Substitutions in a minibinder against Rnf subunit B

The target is Rnf electron transport complex subunit B, from Gammaproteobacteria.

Target sequence: MLENSQDNNTAKDSLTEHINGILPQTQCTKCGYDGCLPYAQAITEGEAINRCPPGGPEVIQALAQLTGQRPATLNPEVGEHLPQTVAYIREDECIGCTKCIQACPVDAIVGAAKLMHTVIASDCTGCDLCVEPCPVDCIDMLPVQQTFSRPSQSQSDYWRSLYDARTRRQLRHADEIEQRRLMKLQDKIAAMDAGETITRTPARKTPAELRAEIQAAVARKRAGQSSSSDK

Starting binder sequence: MKIAEGVELDTYEEGDYIIAVLRYKGMEIRFTLNADDPLVIKEVILKSKNGKEVPLSGRSFNESIEEFVRKRLPVLIKALEHFNRVSQ

Predicted structure:
Amino acid sequence: MLENSQDNNTAKDSLTEHINGILPQTQCTKCGYDGCLPYAQAITEGEAINRCPPGGPEVIQALAQLTGQRPATLNPEVGEHLPQTVAYIREDECIGCTKCIQACPVDAIVGAAKLMHTVIASDCTGCDLCVEPCPVDCIDMLPVQQTFSRPSQSQSDYWRSLYDARTRRQLRHADEIEQRRLMKLQDKIAAMDAGETITRTPARKTPAELRAEIQAAVARKRAGQSSSSDK
Amino acid sequence: MKIAEGVELDTYEEGDYIIAVLRYKGMEIRFTLNADDPLVIKEVILKSKNGKEVPLSGRSFNESIEEFVRKRLPVLIKALEHFNRVSQ
Repeated sequence: MLENSQDNNTAKDSLTEHINGILPQTQCTKCGYDGCLPYAQAITEGEAINRCPPGGPEVIQALAQLTGQRPATLNPEVGEHLPQTVAYIREDECIGCTKCIQACPVDAIVGAAKLMHTVIASDCTGCDLCVEPCPVDCIDMLPVQQTFSRPSQSQSDYWRSLYDARTRRQLRHADEIEQRRLMKLQDKIAAMDAGETITRTPARKTPAELRAEIQAAVARKRAGQSSSSDK
Repeated sequence: MKIAEGVELDTYEEGDYIIAVLRYKGMEIRFTLNADDPLVIKEVILKSKNGKEVPLSGRSFNESIEEFVRKRLPVLIKALEHFNRVSQ
């Protein structure tokens, strides 16, 4: 047994959480990672601490203190540390396509098909991920009155809680879709066992093979299920 | 319960769900929450004065339904009024 391996994983998970708690939780992917948590994980593996534009110099300094790395200026590849913005949808131009809703990492946009969309400004991280998907370019990023401070810890914690809530919603929805699919397959198996199967030619699988395939899919989902939905 | 002038929020259980209904000037928003995890919304429906309905997309909670509504009331009312106007 490799007890050192288990101890190292626990220490790395704890360091990852501390780093993620320092990050502003804008979830903007400007650092090159698919969210703040993946960047925090990369820092524990040697990634530079100067890749978060929303966090700016204050976050770099806090990360340097935590990790022992030397502070550096913001990496120019990731952009600039700019005043916070909020998304604004020009509602008279919006066509209700839902692309911005799908792109928002914190579910800050309300709307429906054929209904104009609007931003819950108090929930918006300013990440601008909603801008590119908009087919009619009706979304502006407007400045917030505060100009150069990094987001407060309470604001960042709030954004993290919104991001986590969205993840929980998405995971539950995916699970419900899979359960409906499995129920439909079970109904097909029951029909096959009753001798109602007539169209064998398009299906290259017997009921036993299909049943085994379903059971394997369920086992893979249960074995792979965790709170770490990095992929 | 009254959330603001002319705005009421009522909550009750229905089967495996918790239903919260926000009422404003004859319009409604109905939140269906999973009773086993009330922070995960099953659906949100806007209802116009004429009884027409549309589902909202992209809903998630990090707090109770009452806290959610209180913090976001202006946007929720705006969405209701817009839907009511276009559904006349």

All structures and binding outcomes here are computed predictions, and none has been measured.

Consider binder aspartate 37 to leucine, in a loop where the aspartate forms a salt bridge with target Arg168. Relative to the starting design, our first incumbent, predicted affinity is lowered. The mutant has no reliable docking geometry, but leucine cannot pair with arginine's charge, which may explain the loss.

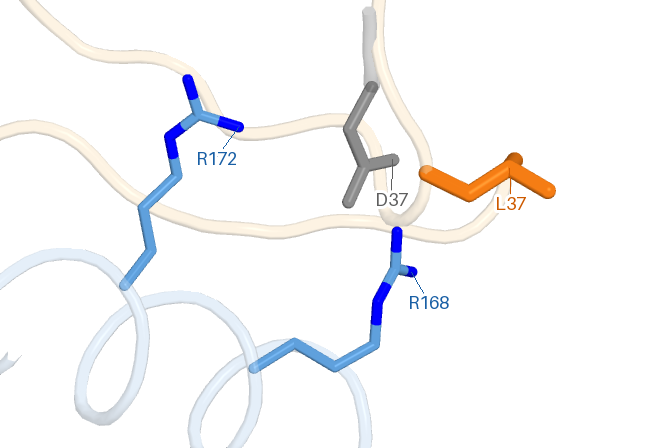
Aspartate 37 to leucine, overlaid on the incumbent's pose, with the old side chain gray, the new one orange, and target Arg168 and Arg172 blue. In every panel, a dashed line is a polar contact in that particular model; the discussion ignores those that don't recur across predictions.

Binder leucine 39 to isoleucine alters a loop residue resting against target Arg168. This mutant is predicted to bind about equally well, so the incumbent stays. Isoleucine meets the same arginine and binder Val40 picks up target Arg169, so either branching pattern seems acceptable.

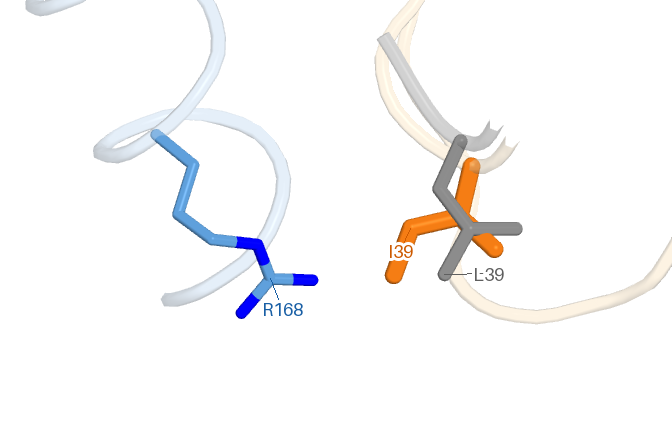
Leucine 39 to isoleucine, beside target Arg168.

Binder aspartate 37 to asparagine returns to the partner of target Arg168. In silico, this should lower affinity sharply. The binder cannot be placed with confidence. Since asparagine keeps roughly the shape of aspartate, and both neutral replacements lose ground, the charge probably matters in this background.

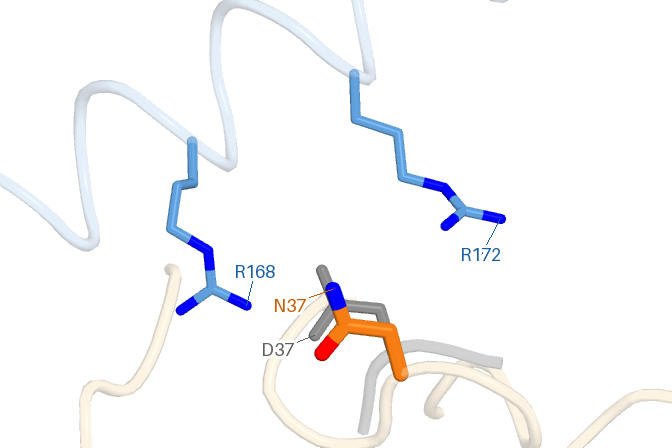
Aspartate 37 to asparagine, overlaid on the incumbent's pose near target Arg168 and Arg172.

Histidine 82 to tyrosine changes a residue in the binder's first helix that lies against target Leu115 and Met116. Under this substitution, modelled affinity moves downward. No dependable pose emerges, though the longer ring may fit poorly against that target loop.

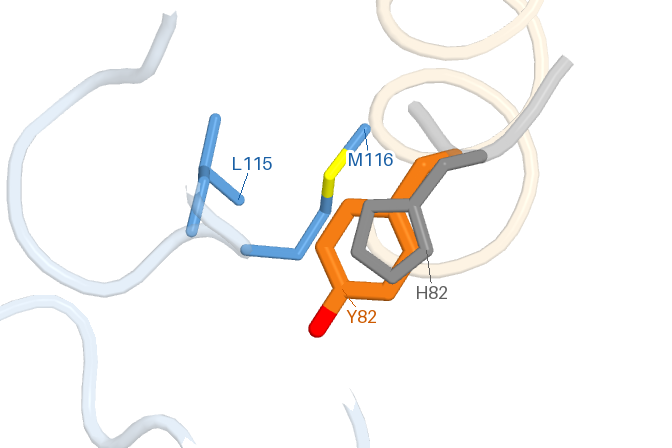
Histidine 82 to tyrosine, with target Leu115 and Met116.

Binder arginine 59 to alanine trims a loop residue whose backbone hydrogen-bonds to target Arg169. If tested, it is expected to come out level with the incumbent, and it is not kept. Alanine only grazes target Asp107, Val110 and Arg169. Binder Val54 gains contact with target Ala112, and binder Ser60 a hydrogen bond to target Arg169. Meanwhile binder Asp36 and Asp37 lose their salt bridges to target Arg172 and Arg168, and binder Leu39 leaves Arg168. The gains and losses may simply cancel.

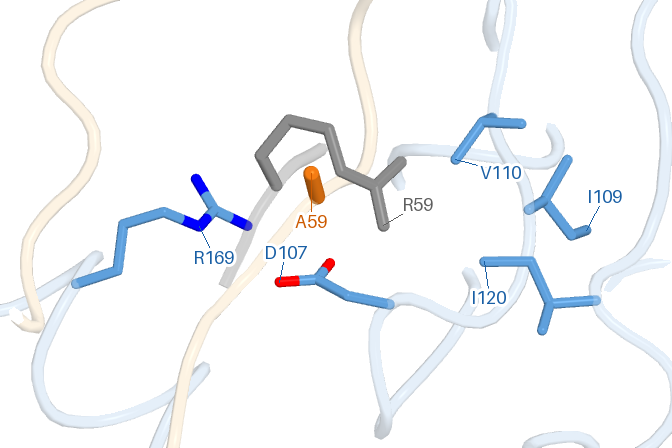
Arginine 59 to alanine, among target Asp107, Ile109, Val110, Ile120 and Arg169.

Valine 54 to tyrosine is tried on the binder's sixth strand, where valine touches target Leu115. Binding drops steeply, per the model. The complex is too uncertain for contacts to be read, but a large aromatic ring may crowd a spot that suits a compact side chain.

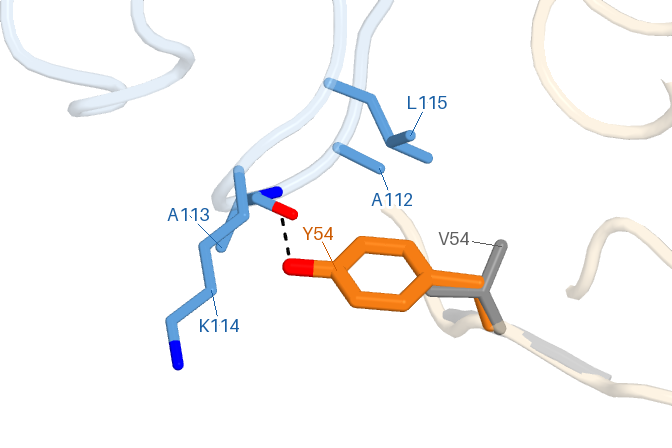
Valine 54 to tyrosine, alongside target Ala112, Ala113, Lys114 and Leu115.

Take binder leucine 56 to valine, in a loop where leucine lies over target Gly111. Predicted affinity falls below the incumbent's, and the binding mode is left unsettled. Glycine offers no side chain to meet a partner halfway, so valine may be too short to reach.

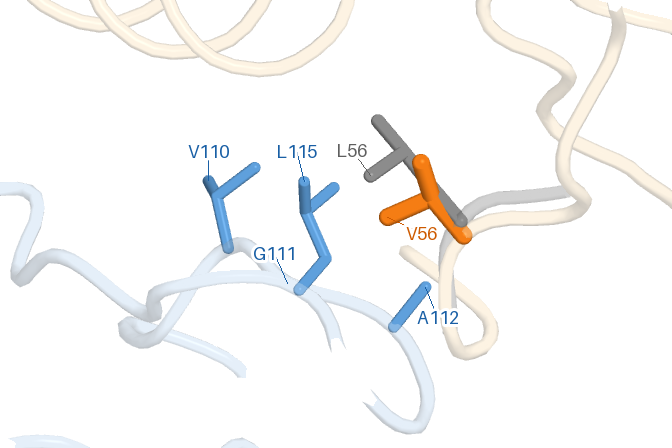
Leucine 56 to valine, with target Val110, Gly111, Ala112 and Leu115.

Binder serine 60 to glutamate replaces a loop residue that hydrogen-bonds to target Asp107 and nestles against target Ala165 and Arg169. The mutant is predicted to bind far worse. There is no trustworthy pose, but glutamate would plausibly be too long here and would put a negative charge beside Asp107.

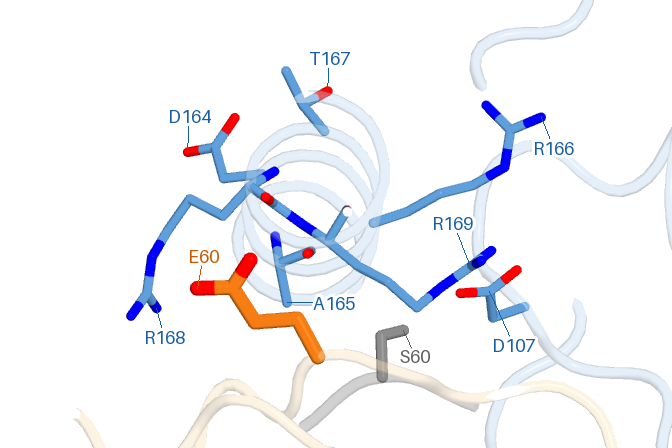
Serine 60 to glutamate, overlaid on the incumbent's pose near target Asp107, Ala165 and Arg169.

Binder histidine 82 to isoleucine revisits the helical contact with target Leu115 and Met116. By computation, this should lower affinity greatly, and no clear arrangement of the chains emerges. With tyrosine also disfavored, the site seems to prefer histidine's particular size and polarity, despite its hydrophobic neighbors.

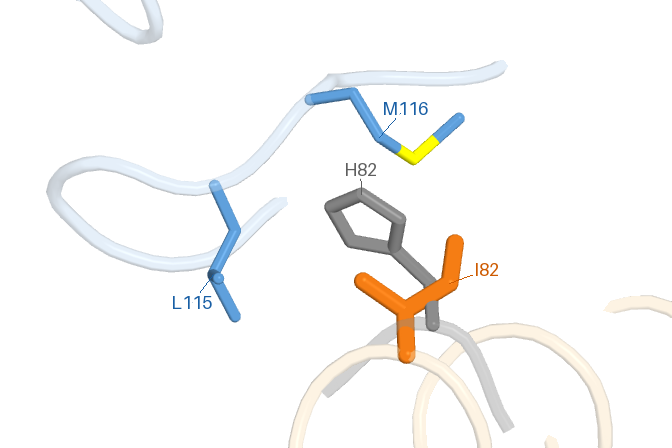
Histidine 82 to isoleucine, with target Leu115 and Met116.

Lysine 71 to glutamine affects a residue in the binder's first helix that only brushes target Ser122 and Tyr158. With this substitution, predicted affinity moves far downward and the pose becomes uncertain. Lysine's marginal contacts do not explain so large an effect.

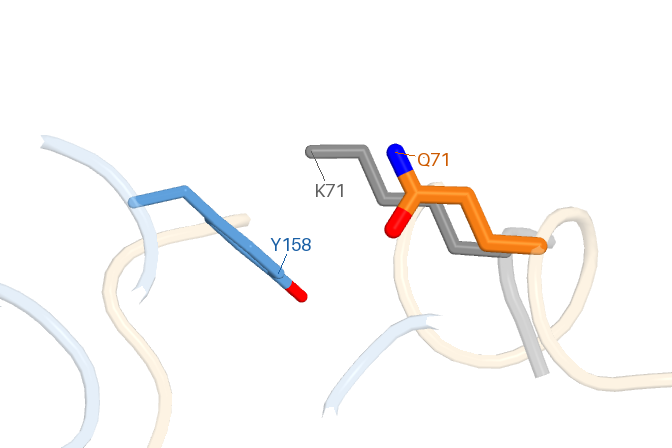
Lysine 71 to glutamine, near target Tyr158.

Binder arginine 59 to leucine again changes the loop residue whose backbone bonds to target Arg169. If tested, it is expected to come out far ahead, and it becomes the incumbent. Leucine makes only glancing contact with target Asp107, Val110 and Arg169. As with alanine, binder Val54 gains target Ala112, while the salt bridges of binder Asp36 and Asp37 and the packing of Leu39 are lost. This time binder Lys42 also pairs with target Glu176, and binder His82 hydrogen-bonds to the backbone of target Met116.

Alanine brings no predicted gain, so removing arginine seems insufficient. Leucine's extra hydrophobic bulk may help seat the loop near target Val110, though such light contacts hardly account for the size of the gain. The Asp37 salt bridge also appears dispensable in this setting.

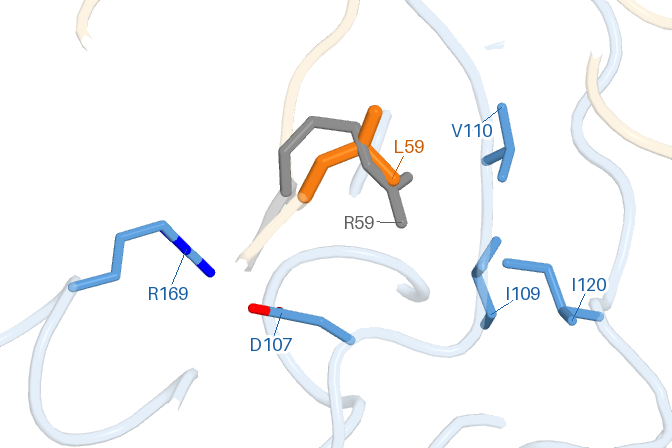
Arginine 59 to leucine, among target Asp107, Ile109, Val110, Ile120 and Arg169.

Asparagine 34 to tyrosine is tried on the binder's fourth strand. The asparagine touches target Arg172 in the starting design but has no steady partner in the Leu59 incumbent. Binding rises, per the model, and the substitution is carried forward. Tyrosine lies along target Arg172, His173 and Glu176 and hydrogen-bonds to the glutamate, probably because it spans a gap to this helix that asparagine cannot fill.

Nearby, binder Asp36 regains its salt bridge, binder Val40 meets target Arg169, and the backbone of binder Ile41 bonds to target His173. In exchange, binder Ser60 and Val75 lose packing against target Arg169 and Val110, respectively, and binder His82 loses its hydrogen bond.

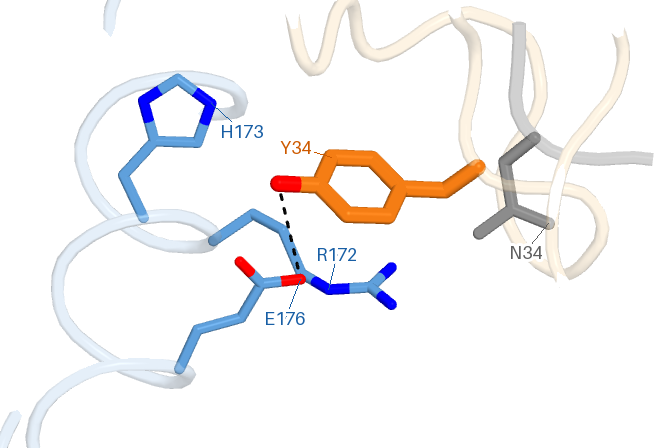
Asparagine 34 to tyrosine, with target Arg172, His173 and Glu176.

Consider binder serine 57 to leucine, at a loop position that touches target Ile101 and shares a backbone-to-backbone hydrogen bond with target Gly111. Predicted affinity is neither raised nor lowered, and serine stays. Leucine keeps both interactions and adds target Thr98, suggesting that the main chain does most of the work.

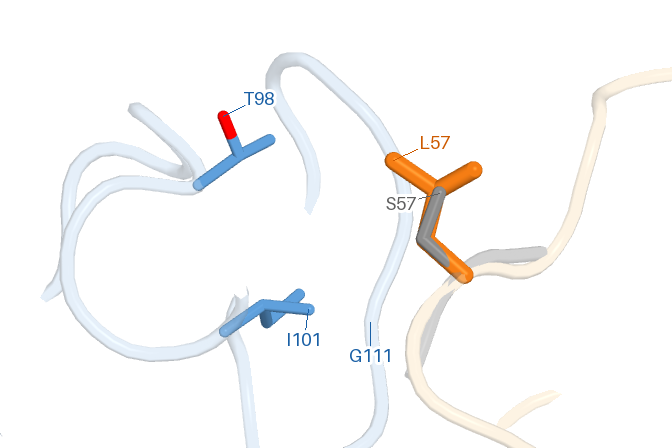
Serine 57 to leucine, with target Thr98, Ile101 and Gly111.

Lysine 42 to glutamine, on the binder's fifth strand, replaces the salt-bridge partner of target Glu176. The mutant probably binds about equally well, according to the prediction, and is not adopted. Glutamine gives up the bridge and merely skims target His173, so that ion pair seems to contribute little.

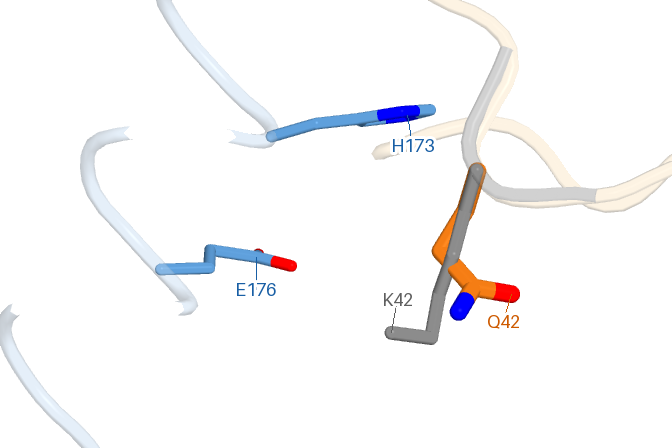
Lysine 42 to glutamine, near target His173 and Glu176.

Alanine 79 to glutamine lengthens a residue in the binder's first helix that has no consistent target contact. In silico, this should raise affinity, and the mutant becomes the incumbent. Glutamine leans on target Val110 and hydrogen-bonds to target Thr118 and the Met116 backbone, while binder Val75 also gains contact with Thr118. The amide likely satisfies polar groups on this loop that lie beyond alanine's reach.

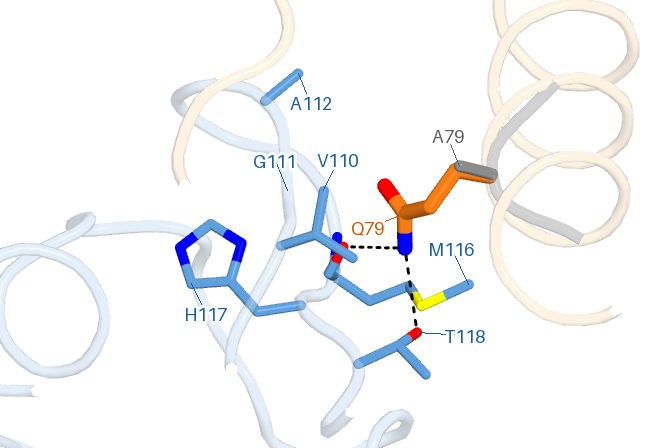
Alanine 79 to glutamine, with target Val110, Met116, His117 and Thr118.

The best design of the series combines arginine 59 to leucine, asparagine 34 to tyrosine and alanine 79 to glutamine. It is predicted to bind far better than the start, with a confidently modelled interface.

Final binder sequence: MKIAEGVELDTYEEGDYIIAVLRYKGMEIRFTLYADDPLVIKEVILKSKNGKEVPLSGLSFNESIEEFVRKRLPVLIKQLEHFNRVSQ

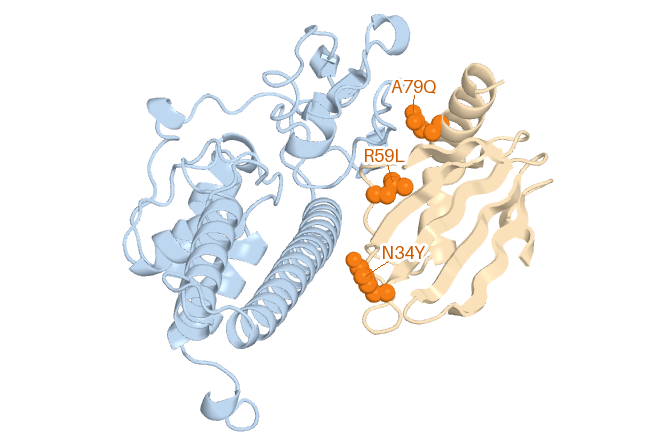
The whole final complex, with the target pale blue, the binder pale orange, and side chains that differ from the start as orange spheres.

The predictions favor a binder that engages both the target's loop around Val110 and Met116 and its arginine-rich helix. Facing the loop, they favor leucines at binder positions 56 and 59, both against target Val110 in the final complex, along with a compact valine at 54, a hydrogen-bonding glutamine at 79 and histidine at 82. A small serine at 60 links target Asp107 to Arg169. Facing the helix, they favor tyrosine at 34 and aspartate at 37, whose salt bridge to target Arg168 is present again in the final complex. Binder Asp36, Arg72 and Lys78 pair with target Arg172, Asp123 and Glu91, though no mutant tests them.

Binder positions 39, 42 and 57 tolerate the substitutions tried. The predictions argue against neutralizing Asp37 or Lys71, putting a large ring at 54, shortening Leu56, placing a long acidic side chain at 60, or exchanging His82 for tyrosine or isoleucine, all of which are examined only in the starting background.